User: The target is inosose dehydratase: MARPPVALQLYSLREDCPKDFPGVLKKVAKMGYAGVEFAGYHGYAAADLRRILDDLGLKVAGTHLGIEALLGDALAKTLDFNVELGNRYLIIPGLPPDYTCSLDAWERTAGVFNRLADLLAPHGMFTGYHNHHTEFQMIAGRRPIEVFLENTGSRVCFQPDNGNAMHGGGDVVPYIERFAGRSRTVHLKEFAKANPKALIGEGDTDWPRVFKACETVGGTEWYIVEQESYPAAPLESVEICLKNLRRLGRG

The starting nanobody, numbered sequentially along its chain, is: EVQLQESGGGLVQAGGSLRLSCAASGRTSSDLDYGWFRQAPGKEREFVAEITAGNGRTYYADSVKGRFTISRDNAKNTVYLQMNSLKPEDTAVYYCAAIDQTKGLKVYWGQGTQVTVSS

Predicted complex (target, then binder):
Amino acid sequence: MARPPVALQLYSLREDCPKDFPGVLKKVAKMGYAGVEFAGYHGYAAADLRRILDDLGLKVAGTHLGIEALLGDALAKTLDFNVELGNRYLIIPGLPPDYTCSLDAWERTAGVFNRLADLLAPHGMFTGYHNHHTEFQMIAGRRPIEVFLENTGSRVCFQPDNGNAMHGGGDVVPYIERFAGRSRTVHLKEFAKANPKALIGEGDTDWPRVFKACETVGGTEWYIVEQESYPAAPLESVEICLKNLRRLGRG
Amino acid sequence: EVQLQESGGGLVQAGGSLRLSCAASGRTSSDLDYGWFRQAPGKEREFVAEITAGNGRTYYADSVKGRFTISRDNAKNTVYLQMNSLKPEDTAVYYCAAIDQTKGLKVYWGQGTQVTVSS
Repeated sequence: MARPPVALQLYSLREDCPKDFPGVLKKVAKMGYAGVEFAGYHGYAAADLRRILDDLGLKVAGTHLGIEALLGDALAKTLDFNVELGNRYLIIPGLPPDYTCSLDAWERTAGVFNRLADLLAPHGMFTGYHNHHTEFQMIAGRRPIEVFLENTGSRVCFQPDNGNAMHGGGDVVPYIERFAGRSRTVHLKEFAKANPKALIGEGDTDWPRVFKACETVGGTEWYIVEQESYPAAPLESVEICLKNLRRLGRG
Repeated sequence: EVQLQESGGGLVQAGGSLRLSCAASGRTSSDLDYGWFRQAPGKEREFVAEITAGNGRTYYADSVKGRFTISRDNAKNTVYLQMNSLKPEDTAVYYCAAIDQTKGLKVYWGQGTQVTVSS
């Protein structure tokens, strides 16, 4: 089976994007990224973004957005935007405290995601959750990520970030394997205890093990680079991440 | 721009099997993902299965995993749903869907085929 293409989470370029979003997208395409994941749109309409991406040969790997964008009256606008953009993945990278403050809260949160998944499925879309370190830290003897995944169905994506998990003393691979077919998009972020600015391939992550889980049972359609600390300029750093991934046989 | 026509529905006893077909015409492309959805009376349309373009990766709803198999024959522009070990709760109208991301996200639907599983 073909290996997933590699996209860039544009939060990695959060200081560059507001200055010249089309120019940043052009540079990302020139580096050889196959797609992008959005973290905001910098004032551009969906149709304009789609035209820019089409001209550059970039595909949409997803968007990070707050849960409020999927609730109540906001849902219709979010759907219209993402239909125009050509995006299937509506990923929540964090939740307000009342969603996460206890295991009972996490169970209710899982119910919200299940209802959203049902609403999104006829539109060809998914919602899902992107972990930070906190979802691997115990509440009342349980990891929140485990409670969430146990209580959500197959149409709720798990977007694992092993760098974030390792920071919290956790490991995403057992969850990718146990909840097979649900990691349609995966963040690639390096972790190195000795070097918080380490780029992909330069730290403590067992990348072959992560790739095996994603490619054999994870159902992964996209790898998505995210870099948040930089040994060089952010643009240079994300280019090196892609080069390092290519040396590892991905990208 | 894509037309989908389902066939193969019918009445079957619990524990039996059926194979649904979905013939695609009009704009047909190896770039389209295809899926099956179903809708029981009084319920919302729900996801059953999906097969992706290119790599042919398959996905299933938890309620059908291990019993249903989606496949595609690109030469015939046809998508199949093999349904084994059928249960009365599988009774629904089954819809084929084509998912097109080439110019925005567009989902094309067939007209549906009835599957009735008797106990």

Where does it sit?

Reply: Its CDR2 lies near the target's N-terminus and G219 to E221, CDR3 covers V83 to R88, and framework residues meet A121, P122 and R155. All structures and binding effects here are computed and may be mistaken.

User: What does D33->Q + I99->Y do? Binder D33 in CDR1 forms a salt bridge with target R88, and I99 in CDR3 rests against the same arginine.

Reply: This candidate ranks far worse, with no reliable pose. Losing the charge or crowding R88 could be responsible.

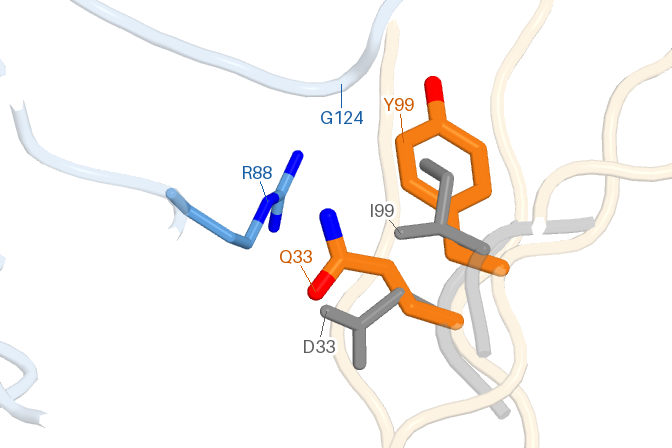
D33->Q + I99->Y on the starting pose near target R88 and G124, with old side chains gray, new ones orange and target residues blue. Each close-up shows one of several predicted models, with close polar atoms joined by dashes; the text follows the consensus of the predictions, so the two can differ.

User: And G54->I + N55->V in CDR2? G54 has no steady contact, while N55 hydrogen-bonds to target E221.

Reply: The pair comes out ahead in the prediction and becomes the template, the design to beat. I54 grazes target A2, V55 lies against E221, and binder T52 takes over the hydrogen bond. Binder R57 also reaches target E215. The loop may gain packing while keeping the glutamate satisfied.

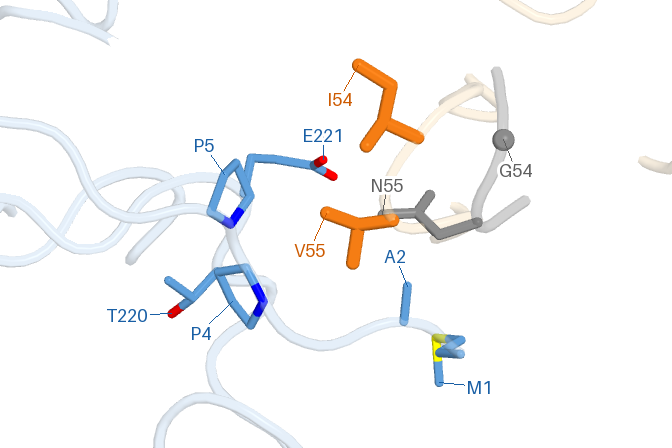
G54->I + N55->V near target A2 and E221.

User: What about R57->Q + G104->L? R57 touches target M1 and G219 and hydrogen-bonds to the E215 and T220 backbones. G104 in CDR3 skims target R50, V83, E84 and G86.

Reply: It ranks far worse. Q57 keeps only G219, L104 meets E84, and binder T52 and V55 lose E221. Glutamine may be too short to hold CDR2 in place, though the leucine could contribute.

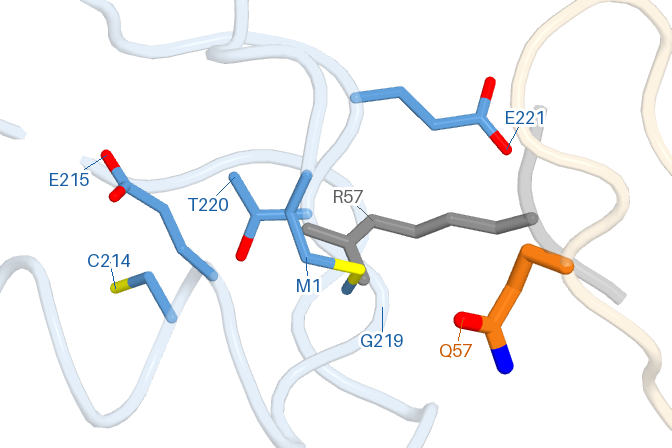
R57->Q near target E215, G219 and T220.

User: How does V55->A + V107->W fare? V55 sits against target E221, and V107 in CDR3 against H123.

Reply: It falls far behind in the prediction, and no dependable pose emerges. Alanine offers less surface, while tryptophan may be too bulky beside H123.

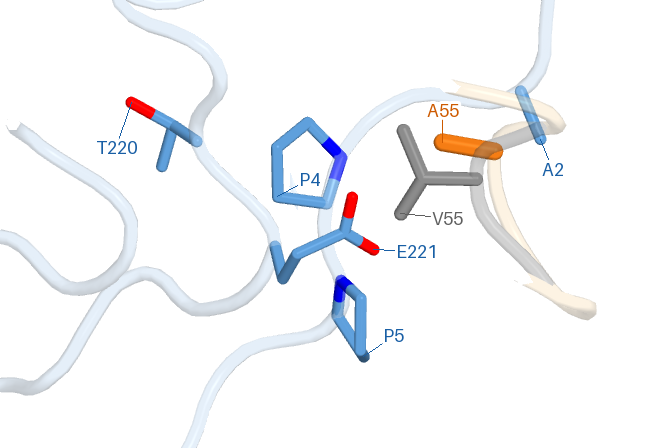
V55->A near target A2 and E221.

User: And A53->S + Q101->L? A53 in CDR2 has no lasting contact. Q101 in CDR3 hydrogen-bonds to the target's G86 backbone and leans on R88.

Reply: Together they are predicted to boost binding, giving a new template. S53 stays unengaged, while L101 covers G86 and R88, which binder L105 gives up. Leucine plausibly suits the arginine's nonpolar stem, but the substitutions are not separated.

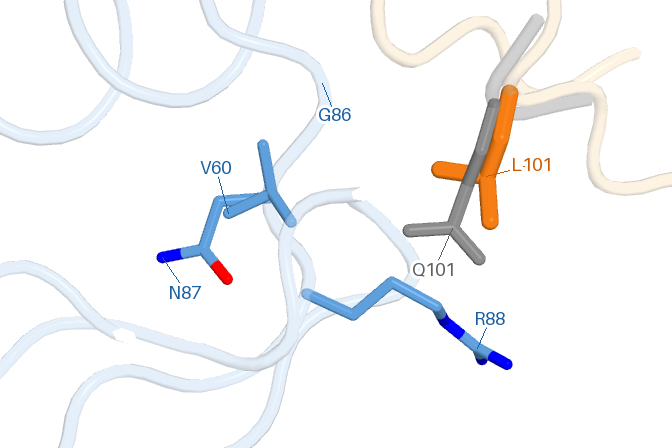
Q101->L near target G86 and R88.

User: What happens with D33->S + L101->V? Both old residues contact target R88, and L101 also covers G86.

Reply: A much weaker binder is expected, with no trustworthy pose. Serine cannot form the salt bridge and valine has less reach, so R88 probably loses support.

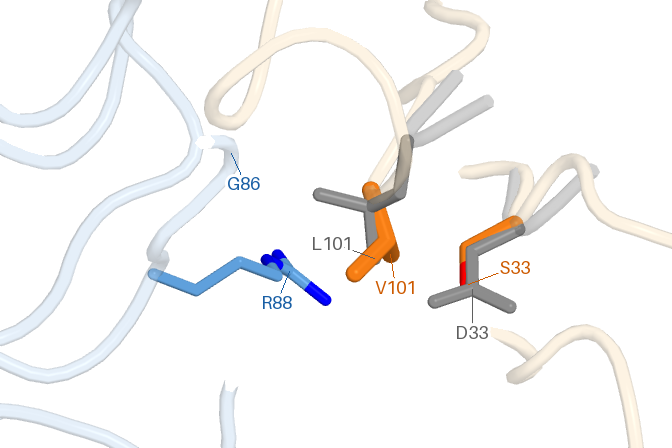
D33->S + L101->V on the template's pose near target G86 and R88.

User: And Y59->Q + G104->Q? Y59 in CDR2 lies against target R184 and hydrogen-bonds to E221 and the G219 backbone. G104 brushes the area around E84.

Reply: This ranks worse. Q59 hydrogen-bonds instead to R155 and the S154 backbone, Q104 bonds to E84, and binder T52 and V55 lose E221. The new polar contacts apparently cannot replace the ring's anchoring of CDR2.

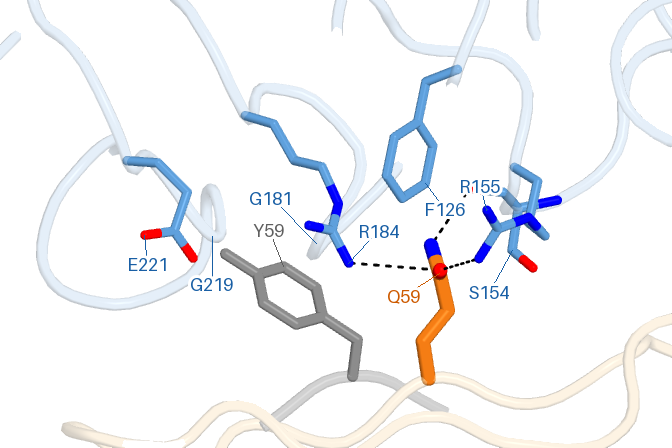
Y59->Q near target S154, R155, R184 and E221.

User: What of V55->D + L105->G? V55 touches target E221. L105 in CDR3 nestles against V83 and M125, with a backbone hydrogen bond to V83.

Reply: The prediction puts it far behind, without a credible pose. Aspartate may repel E221, and glycine leaves the hydrophobic patch uncovered.

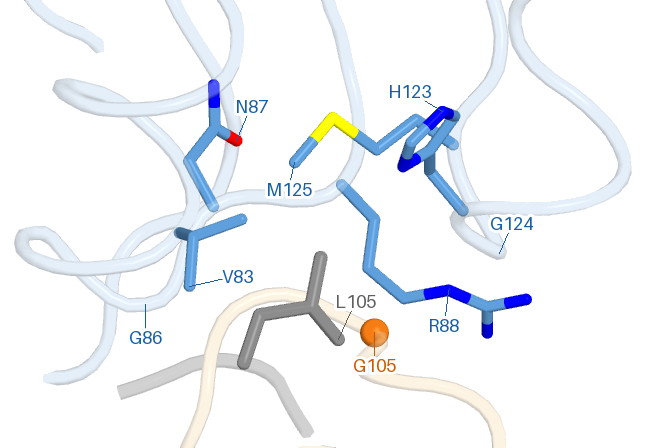
L105->G near target V83 and M125.

User: And G104->Y + L105->K, replacing the glycine near target E84 and the leucine on V83 and M125?

Reply: The candidate ranks far worse, and its placement is uncertain. Lysine would bring charge to a nonpolar patch near target R88, and tyrosine may not fit.

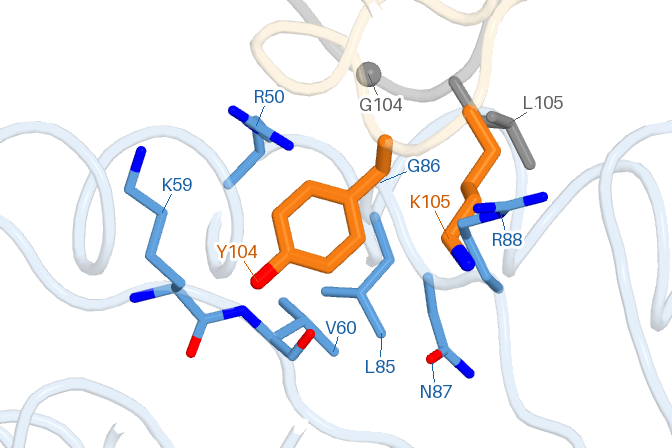
G104->Y + L105->K on the template's pose near target R50, G86 and R88.

User: How about G104->A + L105->P at those same positions?

Reply: Binding is predicted to diminish sharply, and no convincing pose appears. Proline lacks a backbone NH and restricts the loop, which could disrupt the pairing with target V83.

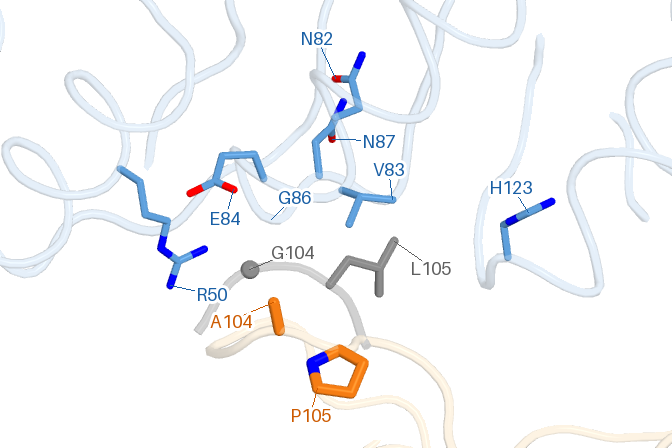
G104->A + L105->P on the template's pose near target V83 and E84.

User: And V55->A + G104->A, where V55 meets target E221 and G104 barely reaches E84?

Reply: It ranks about level, so the template stays. A55 touches target A2 and A104 touches E84. Binder T52 loses its bond to E221, while R57 trades E215 for a salt bridge with E221, perhaps compensating. Since these alanines are tolerated together, V107->W and L105->P are the likelier causes of the earlier setbacks.

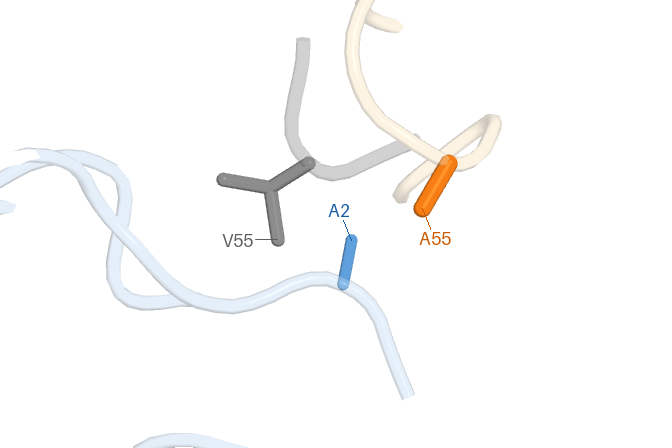
V55->A near target A2, with the template laid onto the new pose.

User: What does I54->R + L101->M do? I54 grazes target A2, and L101 covers G86 and R88.

Reply: It comes out behind in the prediction. R54 reaches target P5, M101 keeps only R88, and binder L105 regains G86 and R88. Methionine may fit less snugly, but the contacts offer no clear explanation.

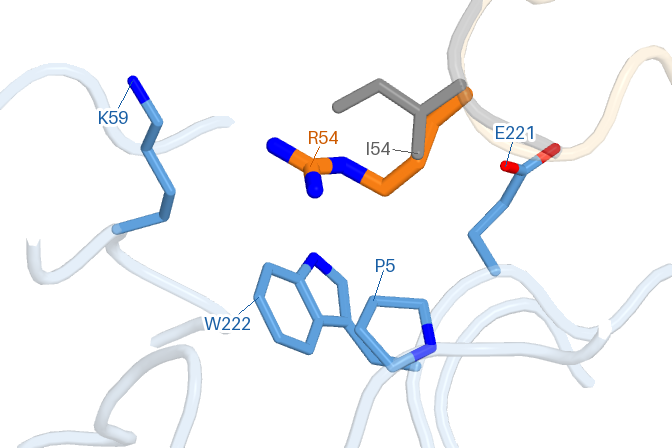
I54->R near target P5 and E221.

User: And R57->I + G104->D? R57 bonds to the target's E215 and T220 backbones, and G104 lies near E84.

Reply: A far weaker binder is expected, with no settled pose. Isoleucine's side chain cannot make those hydrogen bonds, and aspartate may repel E84.

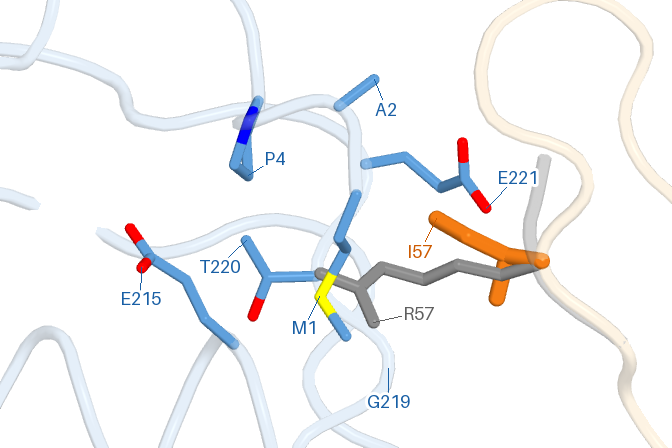
R57->I on the template's pose near target E215, G219 and T220.

User: What about E50->D + G104->N? Binder E50 in CDR2 forms salt bridges with target R88 and R184, while G104 skims E84.

Reply: It ranks far worse and yields no reliable pose. Aspartate keeps the charge but may be too short to span the arginines. Asparagine could also disturb CDR3.

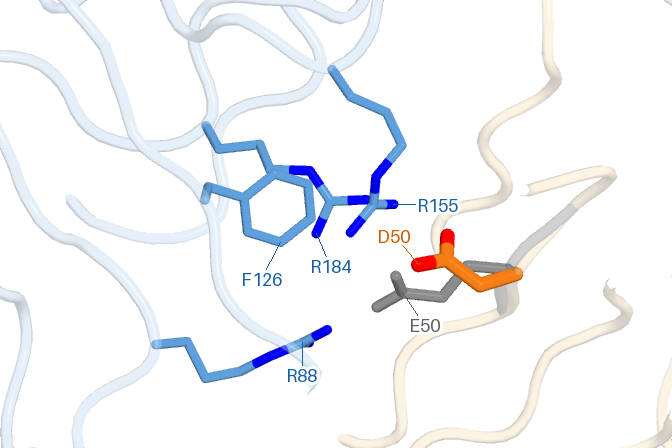
E50->D on the template's pose near target R88 and R184.

User: And I99->F + L101->P, where both old residues flank target R88?

Reply: The pair lands far behind in the prediction, with its placement unresolved. A ring at 99 may crowd R88, and proline may distort the loop.

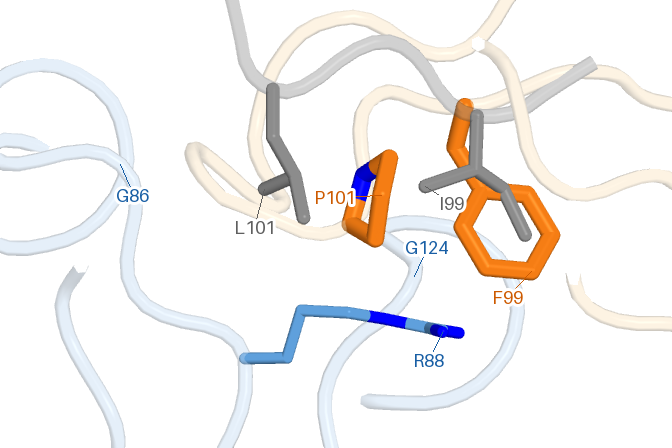
I99->F + L101->P on the template's pose near target G86 and R88.

User: How does D31->N + T102->S fare? D31 in CDR1 has no steady contact, and T102 in CDR3 just brushes target R50.

Reply: It ranks better and becomes the template. Neither new residue holds a contact, so the interface does not explain the gain.

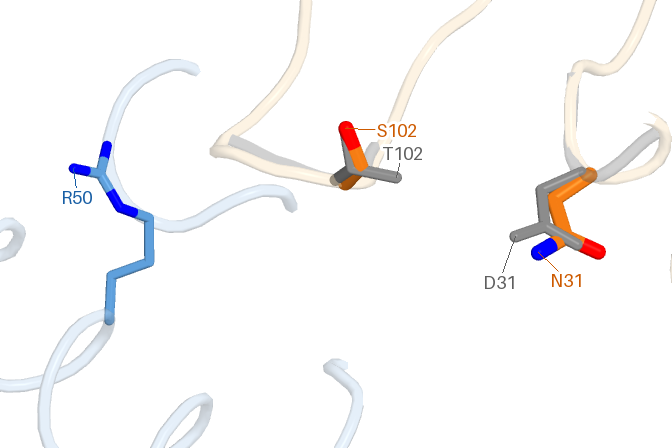
D31->N + T102->S near target R50.

User: Which design is best overall?

Reply: That last one, which ranks far better than the start and has a confidently predicted interface. It carries D31->N + A53->S + G54->I + N55->V + Q101->L + T102->S: EVQLQESGGGLVQAGGSLRLSCAASGRTSSNLDYGWFRQAPGKEREFVAEITSIVGRTYYADSVKGRFTISRDNAKNTVYLQMNSLKPEDTAVYYCAAIDLSKGLKVYWGQGTQVTVSS

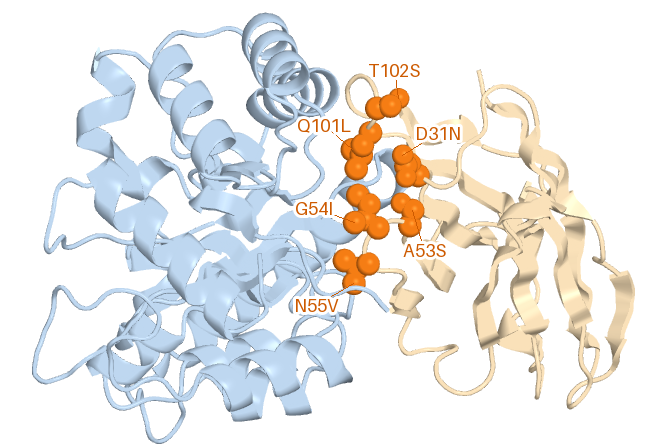
The final complex, with the target pale blue, the binder pale orange and substituted side chains as orange spheres.

User: What does this target want from a binder?

Reply: The predictions favor surrounding target R88 with acidic D33 and E50, the latter also reaching R184, and aliphatic I99 and L101. They favor a long hydrogen-bond donor at binder 57 and tyrosine at 59 for the E215 to E221 region, with a small nonpolar residue at 55. Binder L105 covers target V83 and M125, and V107 meets H123. Framework F37, F47 and W109 add packing and E44 pairs with target R115, though these are untested.

Because substitutions come in pairs, individual blame is uncertain. Still, the predictions argue against neutralizing D33, shortening E50, replacing R57, Y59 or L105, placing aromatics at 99 or 107, or going beyond alanine at 104.